Changing a nanobody against an archaeal ATP-binding protein

The target is an ATP-binding protein from Candidatus Woesearchaeota, or possibly one domain of it.

Target sequence: METLHQKSPSKMEIFTAIQVCYELNEDNRKREFAGLIGAMKRLRLTKGIILTYDQEDELKIGGKPVVIKPVWKWLVECSHNQ

Starting nanobody, numbered sequentially along the chain: QVQLVESGGGLVQPGGSLRLSCAASGIEFSIYAIGWYRQAPGKQRELVARSLNDGSTFYADSVKGRFTISRDNDKSTVYLQMNSLKPEDTAVYYCNIYAYHFEEGTLEYSWGQGTQVTVSS

This is the structural model for those sequences.
């Protein structure tokens, strides 16, 4: 489980917590979300992202978006925002 | 553990309507986010509509104006009214619930078994 802190300079957006895993499943979902939500709370971040191989979803937890997104899609979006 | 049972799927012609139901047991609906997802063959499961516990709703762009999510907390049931159905809406539709319990630091997250919707002339 990896958590990244990213600032998006092209949009002047505030901080996003980023976590990477291959797949969210019943064995790891609680741990991955707990790690991400814990980081968001500790660092006062307003958005969380979990990067996966091919899963996509969007949740709202404590009023803040938590997005599940394929790595390839996130990379395309980052290159567009350069 | 929560159990979710979807019903109301079937075969319908383009332009037709269906109403899906998802009955839940073992939970207090008022604290959960409840949603409908769909998965067509060879595609990833996608969020279609969600009813959050604060009363707000979300719809995918592809279904806005055609689909309506509603919930009845007394019956522990969520509904998806699907109007103006298109062949592209053909998929297995799944009910999902989640709640994050901040006191325990845990996510509750469950799926139903799914109900088939087929839109074909």
């Amino acid at each position: 489980m990896e958590t990244l802190h990213q600032k998006s300079p092209s949009k002047m957006e505030i901080f996003t917590a980023i976590q990477v895993c291959y797949e969210l499943n019943e064995d790891n979902r609680k741990r991955e979300f707990a790690g991400l939500i814990g980081a968001m709370k500790r660092l006062r971040l307003t958005k969380g992202i979990i990067l996966t191989y091919d899963q996509e979803d969007e949740l709202k937890i404590g009023g803040k978006p938590v997005v599940i997104k394929p790595v390839w899609k996130w990379l395309v979006e980052c290159s567009h925002n350069q | 553990q929560v159990q979710l049972v979807e019903s109301g799927g079937g075969l319908v012609q383009p332009g037709g309507s269906l109403r899906l139901s998802c009955a839940a047991s073992g939970i207090e609906f008022s604290i959960y986010a409840i949603g409908w997802y769909r998965q067509a063959p060879g595609k990833q499961r996608e969020l279609v509509a969600r009813s959050l516990n604060d009363g707000s709703t979300f719809y995918a762009d592809s279904v806005k104006g055609r689909f309506t999510i509603s919930r009845d907390n007394d019956k522990s049931t969520v509904y998806l009214q699907m109007n103006s159905l298109k062949p592209e809406d053909t998929a297995v539709y799944y009910c999902n619930i989640y709640a994050y319990h901040f006191e325990e630091g845990t996510l509750e997250y469950s799926w139903g078994q799914g109900t088939q919707v087929t839109v074909s002339s």

All structures here are computer models, and their effects on binding are predicted, not measured.

Q: Does F58D compromise predicted binding relative to the starting design?

A: Yes, severely. The binder's Phe58, in CDR2, has no steady target contact, yet with aspartate there the model cannot place the nanobody reliably. Lost contacts do not explain this, though extra negative charge may suit the target's acidic Glu56 to Glu58 stretch poorly.

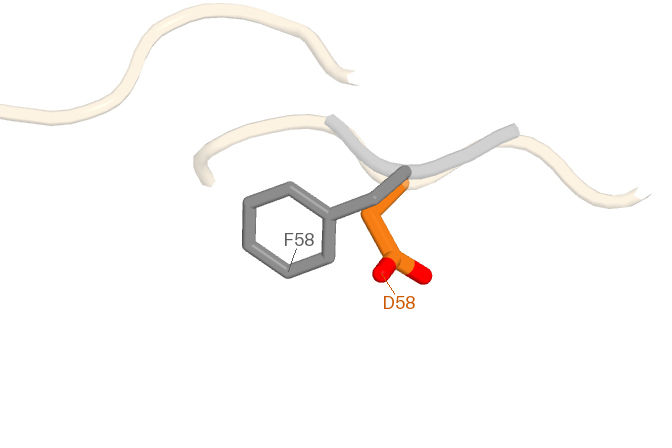
F58D, with the old side chain in gray and the new in orange; target residues, blue in these close-ups, are too distant to appear. Only one of the repeated predictions is pictured each time, with dashes for its possible hydrogen bonds; the text follows the consensus of the predictions, so the two can differ.

Q: Is L107V likely to make the binder stickier toward the target?

A: No, likely less sticky. Leu107 in CDR3 rests against the target's Arg29 and Phe33, while the valine variant has no dependable pose. The shorter side chain may not reach that helix.

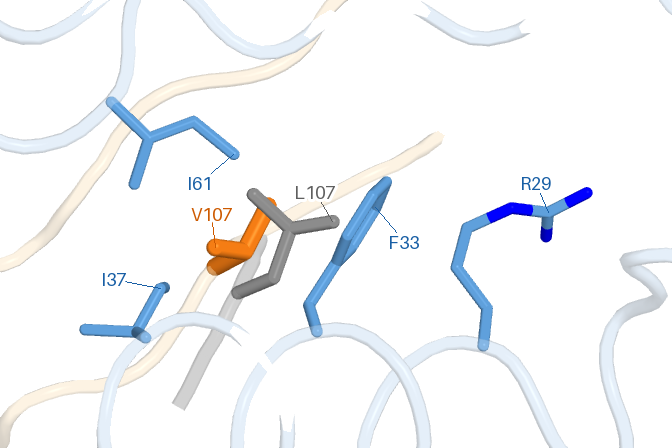
L107V with target Arg29, Phe33, Ile37 and Ile61.

Q: Is the R50K plus Y109G variant predicted to be a stronger binder?

A: No, a much weaker one. Arg50 in CDR2 forms a salt bridge with target Asp57 and a hydrogen bond to the Glu58 backbone. Tyr109 in CDR3 also bonds to Asp57 and leans on target Arg29. Lysine offers fewer hydrogen-bonding directions than arginine, and glycine has no side chain, so either could explain why no clear pose emerges.

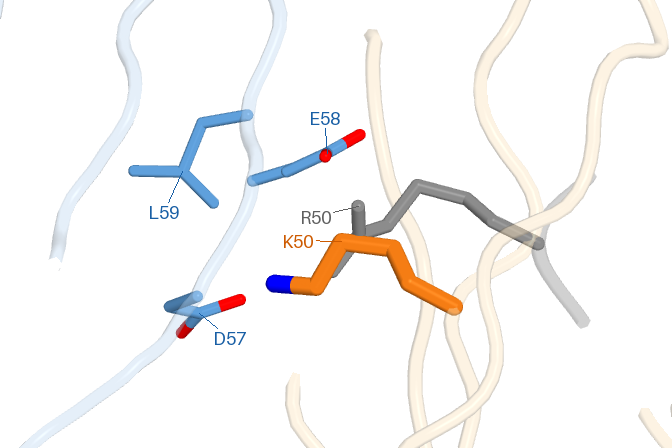
R50K with target Asp57, Glu58 and Leu59.

Q: Which word fits the predicted binding of Y100I plus F102W: stronger or weaker?

A: Stronger. In CDR3, Ile100 keeps the tyrosine's contacts with target Ile37 and Ile61 and adds Phe33. Phe102 touches only target Ile61 and Gly62, whereas tryptophan also reaches Ile37, Met40, Lys41 and Lys64, and its backbone hydrogen-bonds to Lys41. The pair seems to cover this largely hydrophobic patch better, though neither change can be credited alone.

The pose shifts too. The binder's framework Leu47 now meets target Glu56 and Asp57, while its Arg50 lies against Asp57 and gives up the bond to Glu58. This variant becomes the current lead.

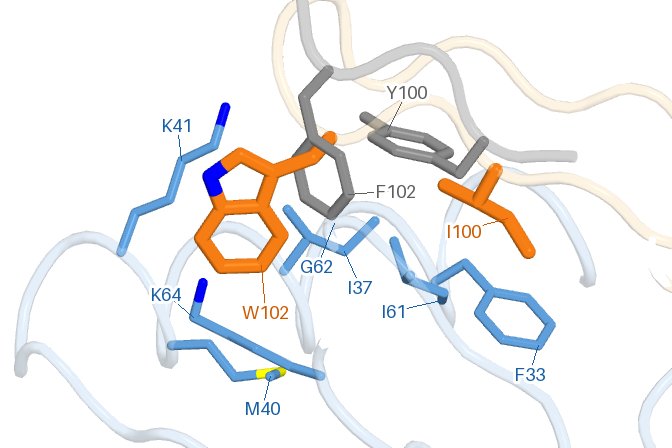
Y100I and F102W with target Phe33, Ile37, Met40, Lys41, Ile61, Gly62 and Lys64.

Q: Should Y98I plus E103D be considered a predicted gain-of-binding variant?

A: No, it loses a great deal. In the current lead, CDR3's Tyr98 hydrogen-bonds to target Arg29 and nestles among Arg29, Phe33, Leu59 and Ile68. The binder's Glu103 bonds to target Lys41 through its backbone. The variant has no reliable placement. Isoleucine lacks tyrosine's reach and hydroxyl, making it the likelier cause, but this trial cannot separate the changes.

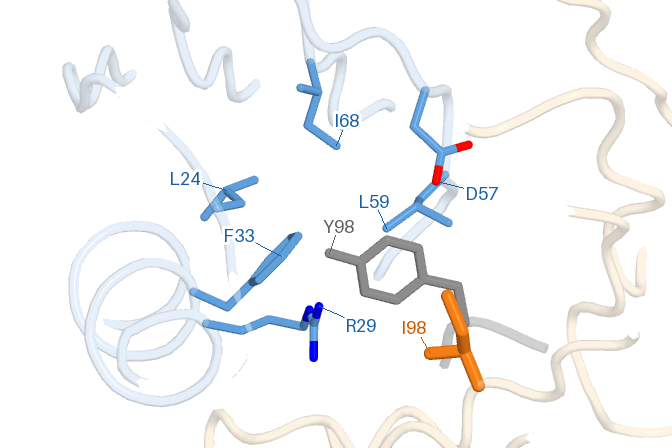
Y98I with target Leu24, Arg29, Phe33, Asp57, Leu59 and Ile68.

Q: Does G105L compromise predicted binding relative to the current lead?

A: No, it's an improvement. Gly105 in CDR3 has no lasting contact, while leucine settles against Ala34 and Ile37 on the target's helix. The added hydrophobic contact apparently outweighs the loss of the backbone bond from binder Glu103 to target Lys41. G105L joins the current lead.

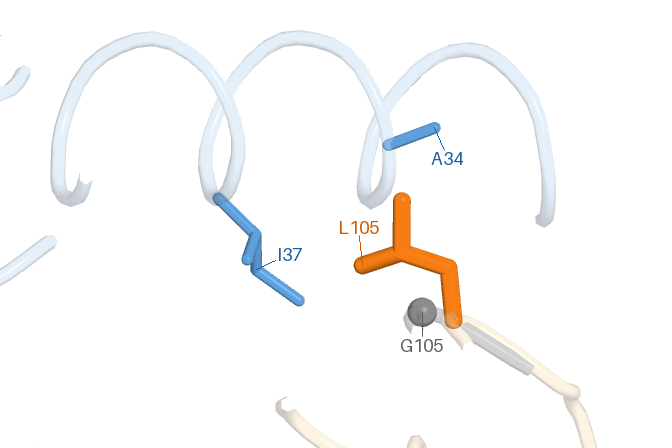
G105L with target Ala34 and Ile37.

Q: Is E28I likely to make the binder stickier?

A: No, likely unchanged. Neither glutamate nor isoleucine at this CDR1 position engages the target, so the new hydrophobic side chain has nothing there to cover. The current lead keeps Glu28.

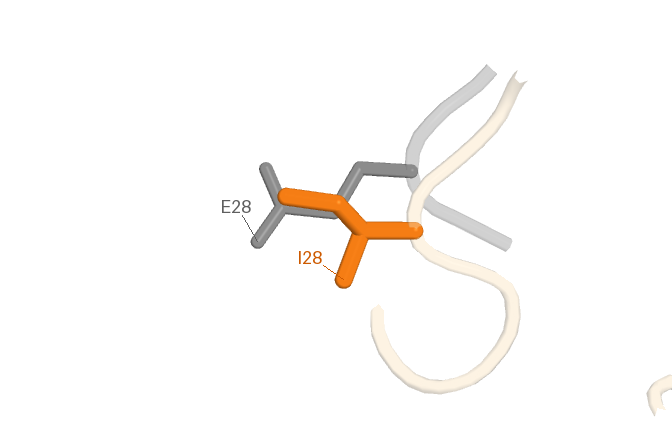
E28I, with no target residue near enough to draw.

Q: Is the F58Y plus Y109N variant expected to be a stronger binder?

A: No, far weaker. The binder's Phe58 now lies along target Glu56, Asp57 and Glu58, and its Tyr109 touches target Glu26 and Arg29, hydrogen-bonding to the latter. The variant finds no trustworthy pose. The added hydroxyl at 58 may crowd the interface, or asparagine at 109 may be too short to replace the ring.

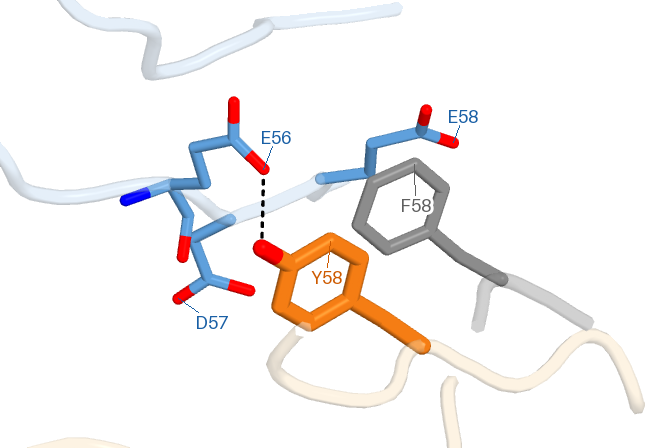
F58Y with target Glu56, Asp57 and Glu58.

Q: Stronger or weaker: which describes the modelled binding of D54Y?

A: Much weaker. Asp54 in CDR2 sits against target Lys60 and forms a salt bridge with it. With tyrosine, the docking becomes uncertain. Lost charge pairing is a plausible reason, and the ring's bulk may contribute.

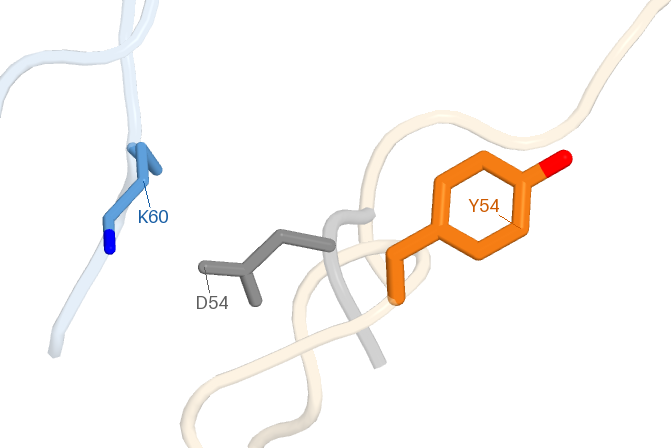
D54Y with target Lys60.

Q: Should N53R plus D54G be expected to gain binding?

A: No, it is predicted to lose heavily. The binder's Asn53 only grazes target Lys60, while Asp54 pairs with its charge. These changes remove the acid and bring a positive charge near that lysine. Either could be why the model settles on no pose.

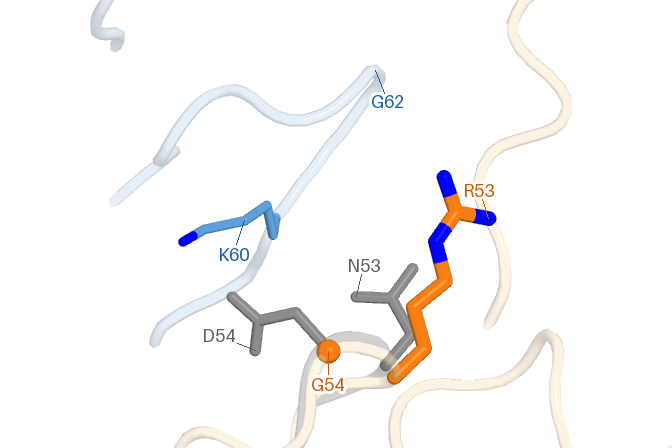
N53R and D54G with target Lys60 and Gly62.

Q: Does H101D plus E104T compromise predicted binding?

A: No, it improves it. Neither CDR3 position makes steady target contact before or after, so the contacts offer no explanation. An effect on loop shape or charge distribution is possible. Both changes enter the current lead.

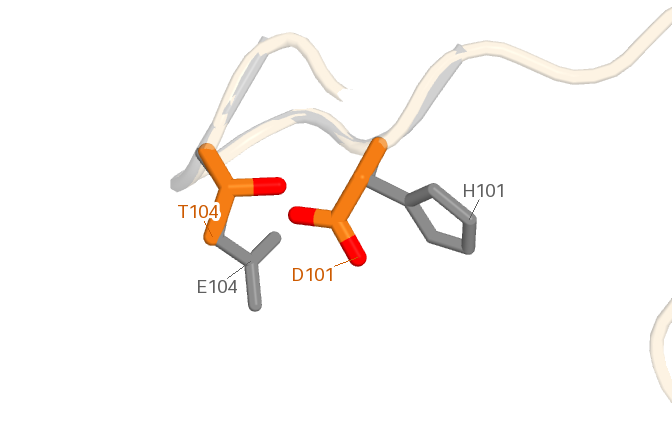
H101D and E104T, with no target residue near enough to draw.

Q: Is E103Y plus Y109A likely to make the binder stickier?

A: No, likely far less sticky. Tyr103 loses the glutamate's faint contact with target Lys41. Ala109 merely brushes target Arg29, which Tyr109 holds with its ring and a hydrogen bond. Elsewhere, binder Tyr98 leaves target Phe33 and Ile68, Leu105 leaves target Ala34, and framework Asp61 approaches the like-charged target Glu56. A new salt bridge from binder Glu108 to target Lys30 does not compensate. Losing Tyr109 looks the likelier cause, though it is not tested alone.

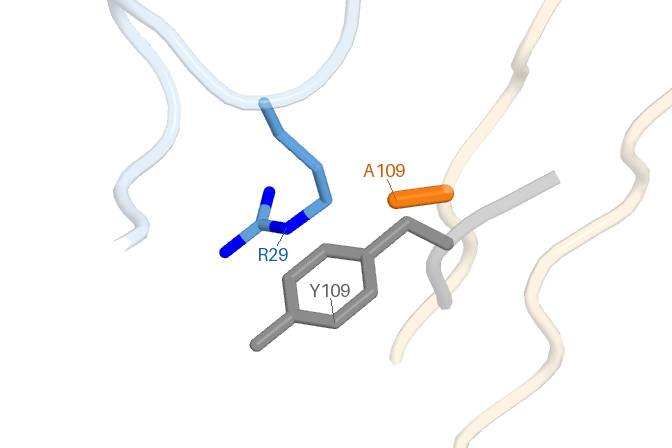
Y109A with target Arg29.

Q: Is the T106D variant predicted to be a stronger binder?

A: No, it should bind about as well. Neither side chain at this CDR3 position holds on to the target, and the acid forms no steady pair with target Lys30. Binder Ile100 loses touch with target Ile37 at no evident cost. Thr106 stays.

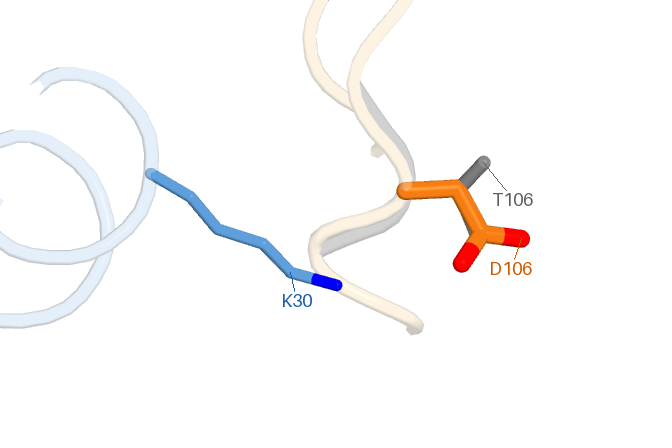
T106D with target Lys30.

Q: Is the predicted binding of E108D stronger or weaker?

A: Neither; about equal. This shortens a CDR3 side chain while keeping its charge, and neither version makes lasting contact with the target. Glu108 stays.

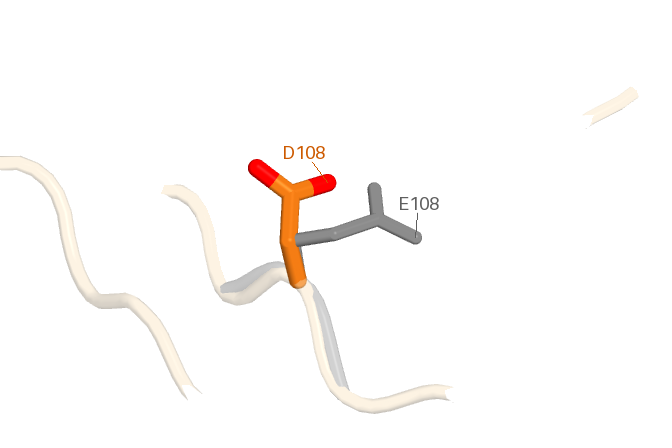
E108D, with no target residue near enough to draw.

Q: Should D54N plus Y109N count as a predicted gain of binding?

A: No, it is a large loss. Asn54 resembles aspartate in shape but cannot form its salt bridge with target Lys60. Asn109 removes the ring that lies against and hydrogen-bonds to target Arg29. The binder has no credible placement, and either change could be responsible.

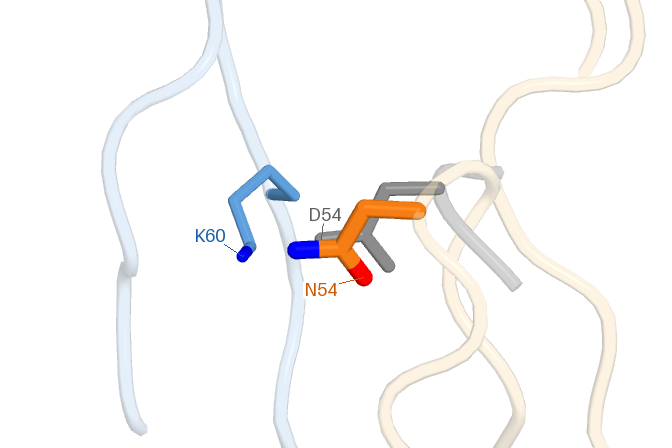
D54N with target Lys60.

Q: Does D54S compromise predicted binding?

A: Yes, badly. The salt bridge to target Lys60 disappears and the nanobody shifts, leaving Ser54 against target Asp57 with a backbone hydrogen bond. CDR1's Ser30 and Tyr32 pick up contacts, but framework Tyr37 loses its bond to target Asp57, and Leu47 leaves target Glu56 and Asp57. Since small and bulky replacements both fare poorly, the charge of Asp54 is probably what matters.

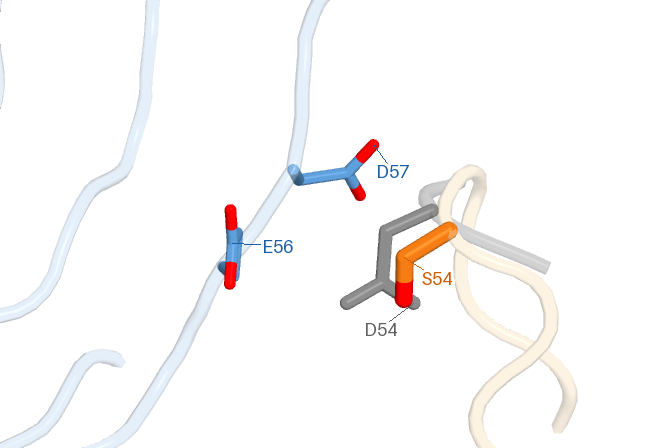
D54S with target Glu56 and Asp57.

Q: Is E103D plus T106D likely to make the binder stickier?

A: No, likely unchanged. Asp103 skims target Lys41 just as glutamate does, and position 106 still has no steady partner. Neither acid forms a salt bridge, and the current lead stands.

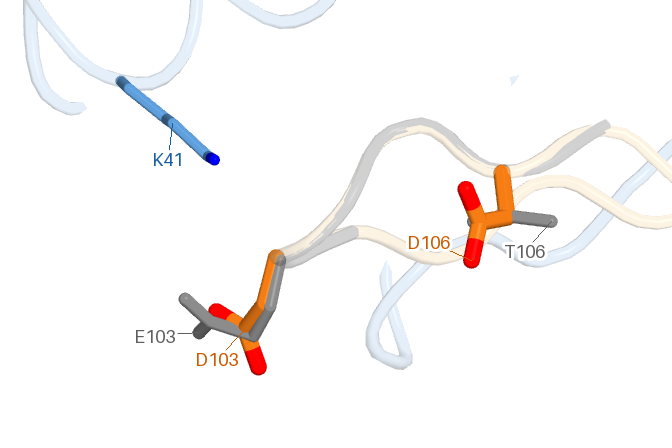
E103D and T106D with target Lys41.

Q: Is E103D alone predicted to give a stronger binder?

A: No, it comes out about the same and is not kept. The light touch on target Lys41 persists, and binder Leu52 slips off target Glu58 without apparent penalty. This points to Y98I as the cause of the earlier loss, although that pair was tried on an older lead.

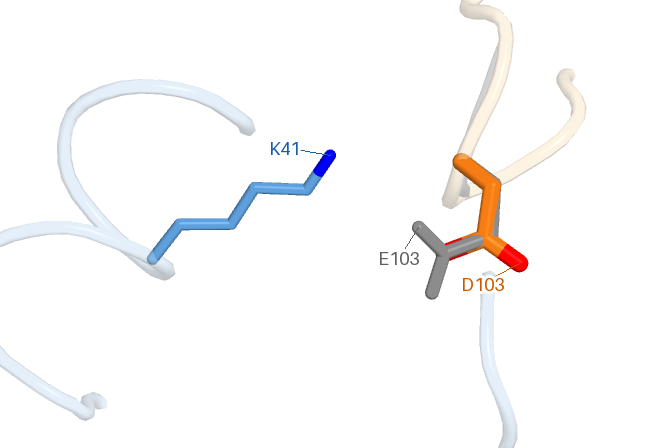
E103D with target Lys41.

Q: Which word suits the predicted binding of N53D plus T106D: stronger or weaker?

A: Neither; about equal. The binder's Asp53 loses asparagine's marginal contact with target Lys60 and makes no salt bridge, while Asp106 again finds no partner. Binder Leu52 also leaves target Glu58. An acid near a lysine does not necessarily pair with it, and neither change is kept.

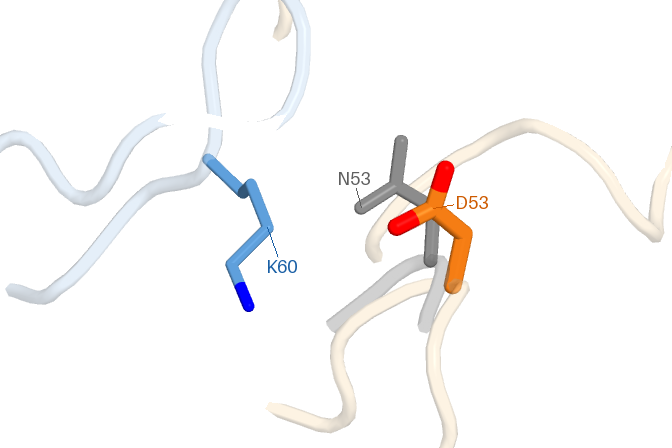
N53D with target Lys60.

The best design overall carries Y100I, H101D, F102W, E104T and G105L. It is predicted to bind far better than the start, with moderate confidence in the modelled interface.

Final sequence: QVQLVESGGGLVQPGGSLRLSCAASGIEFSIYAIGWYRQAPGKQRELVARSLNDGSTFYADSVKGRFTISRDNDKSTVYLQMNSLKPEDTAVYYCNIYAIDWETLTLEYSWGQGTQVTVSS

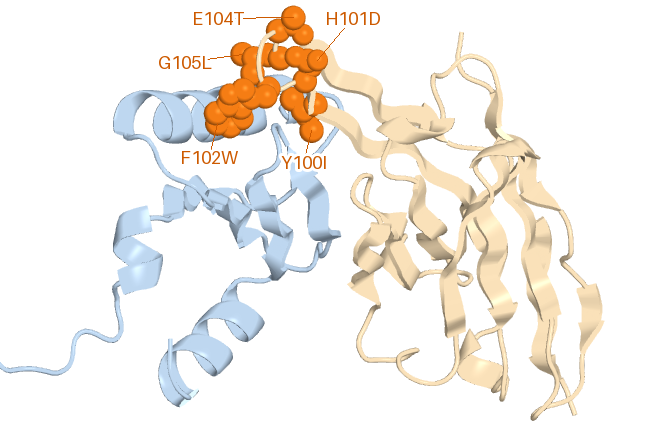
The final complex, with the target in pale blue, the binder in pale orange and the side chains that differ from the start as orange spheres.

The predictions favor a CDR3 that covers the target's hydrophobic patch around Phe33, Ala34, Ile37, Met40 and Ile61, using branched Ile100 and Leu105 and a broad Trp102. They favor leucine over valine at binder position 107, and tyrosines at 98 and 109, whose rings and hydrogen bonds engage target Arg29. Asp101 and Thr104 help as a pair, for reasons the contacts do not show.

Along the target's strand, the models favor matched charges: binder Asp54 with target Lys60, and binder Arg50 with target Asp57. Binder Tyr37 also hydrogen-bonds to Asp57, Leu47, Leu52 and Phe58 supply nonpolar cover, and framework Asp61 pairs with target Lys73.

The changes to avoid are removing the charge at binder position 54, putting aspartate at 58 and shortening Leu107. Shrinking Tyr98 or Tyr109 also looks costly, though each was changed only alongside another residue. Aspartates at 53, 103, 106 and 108, like isoleucine at 28, bring no predicted gain.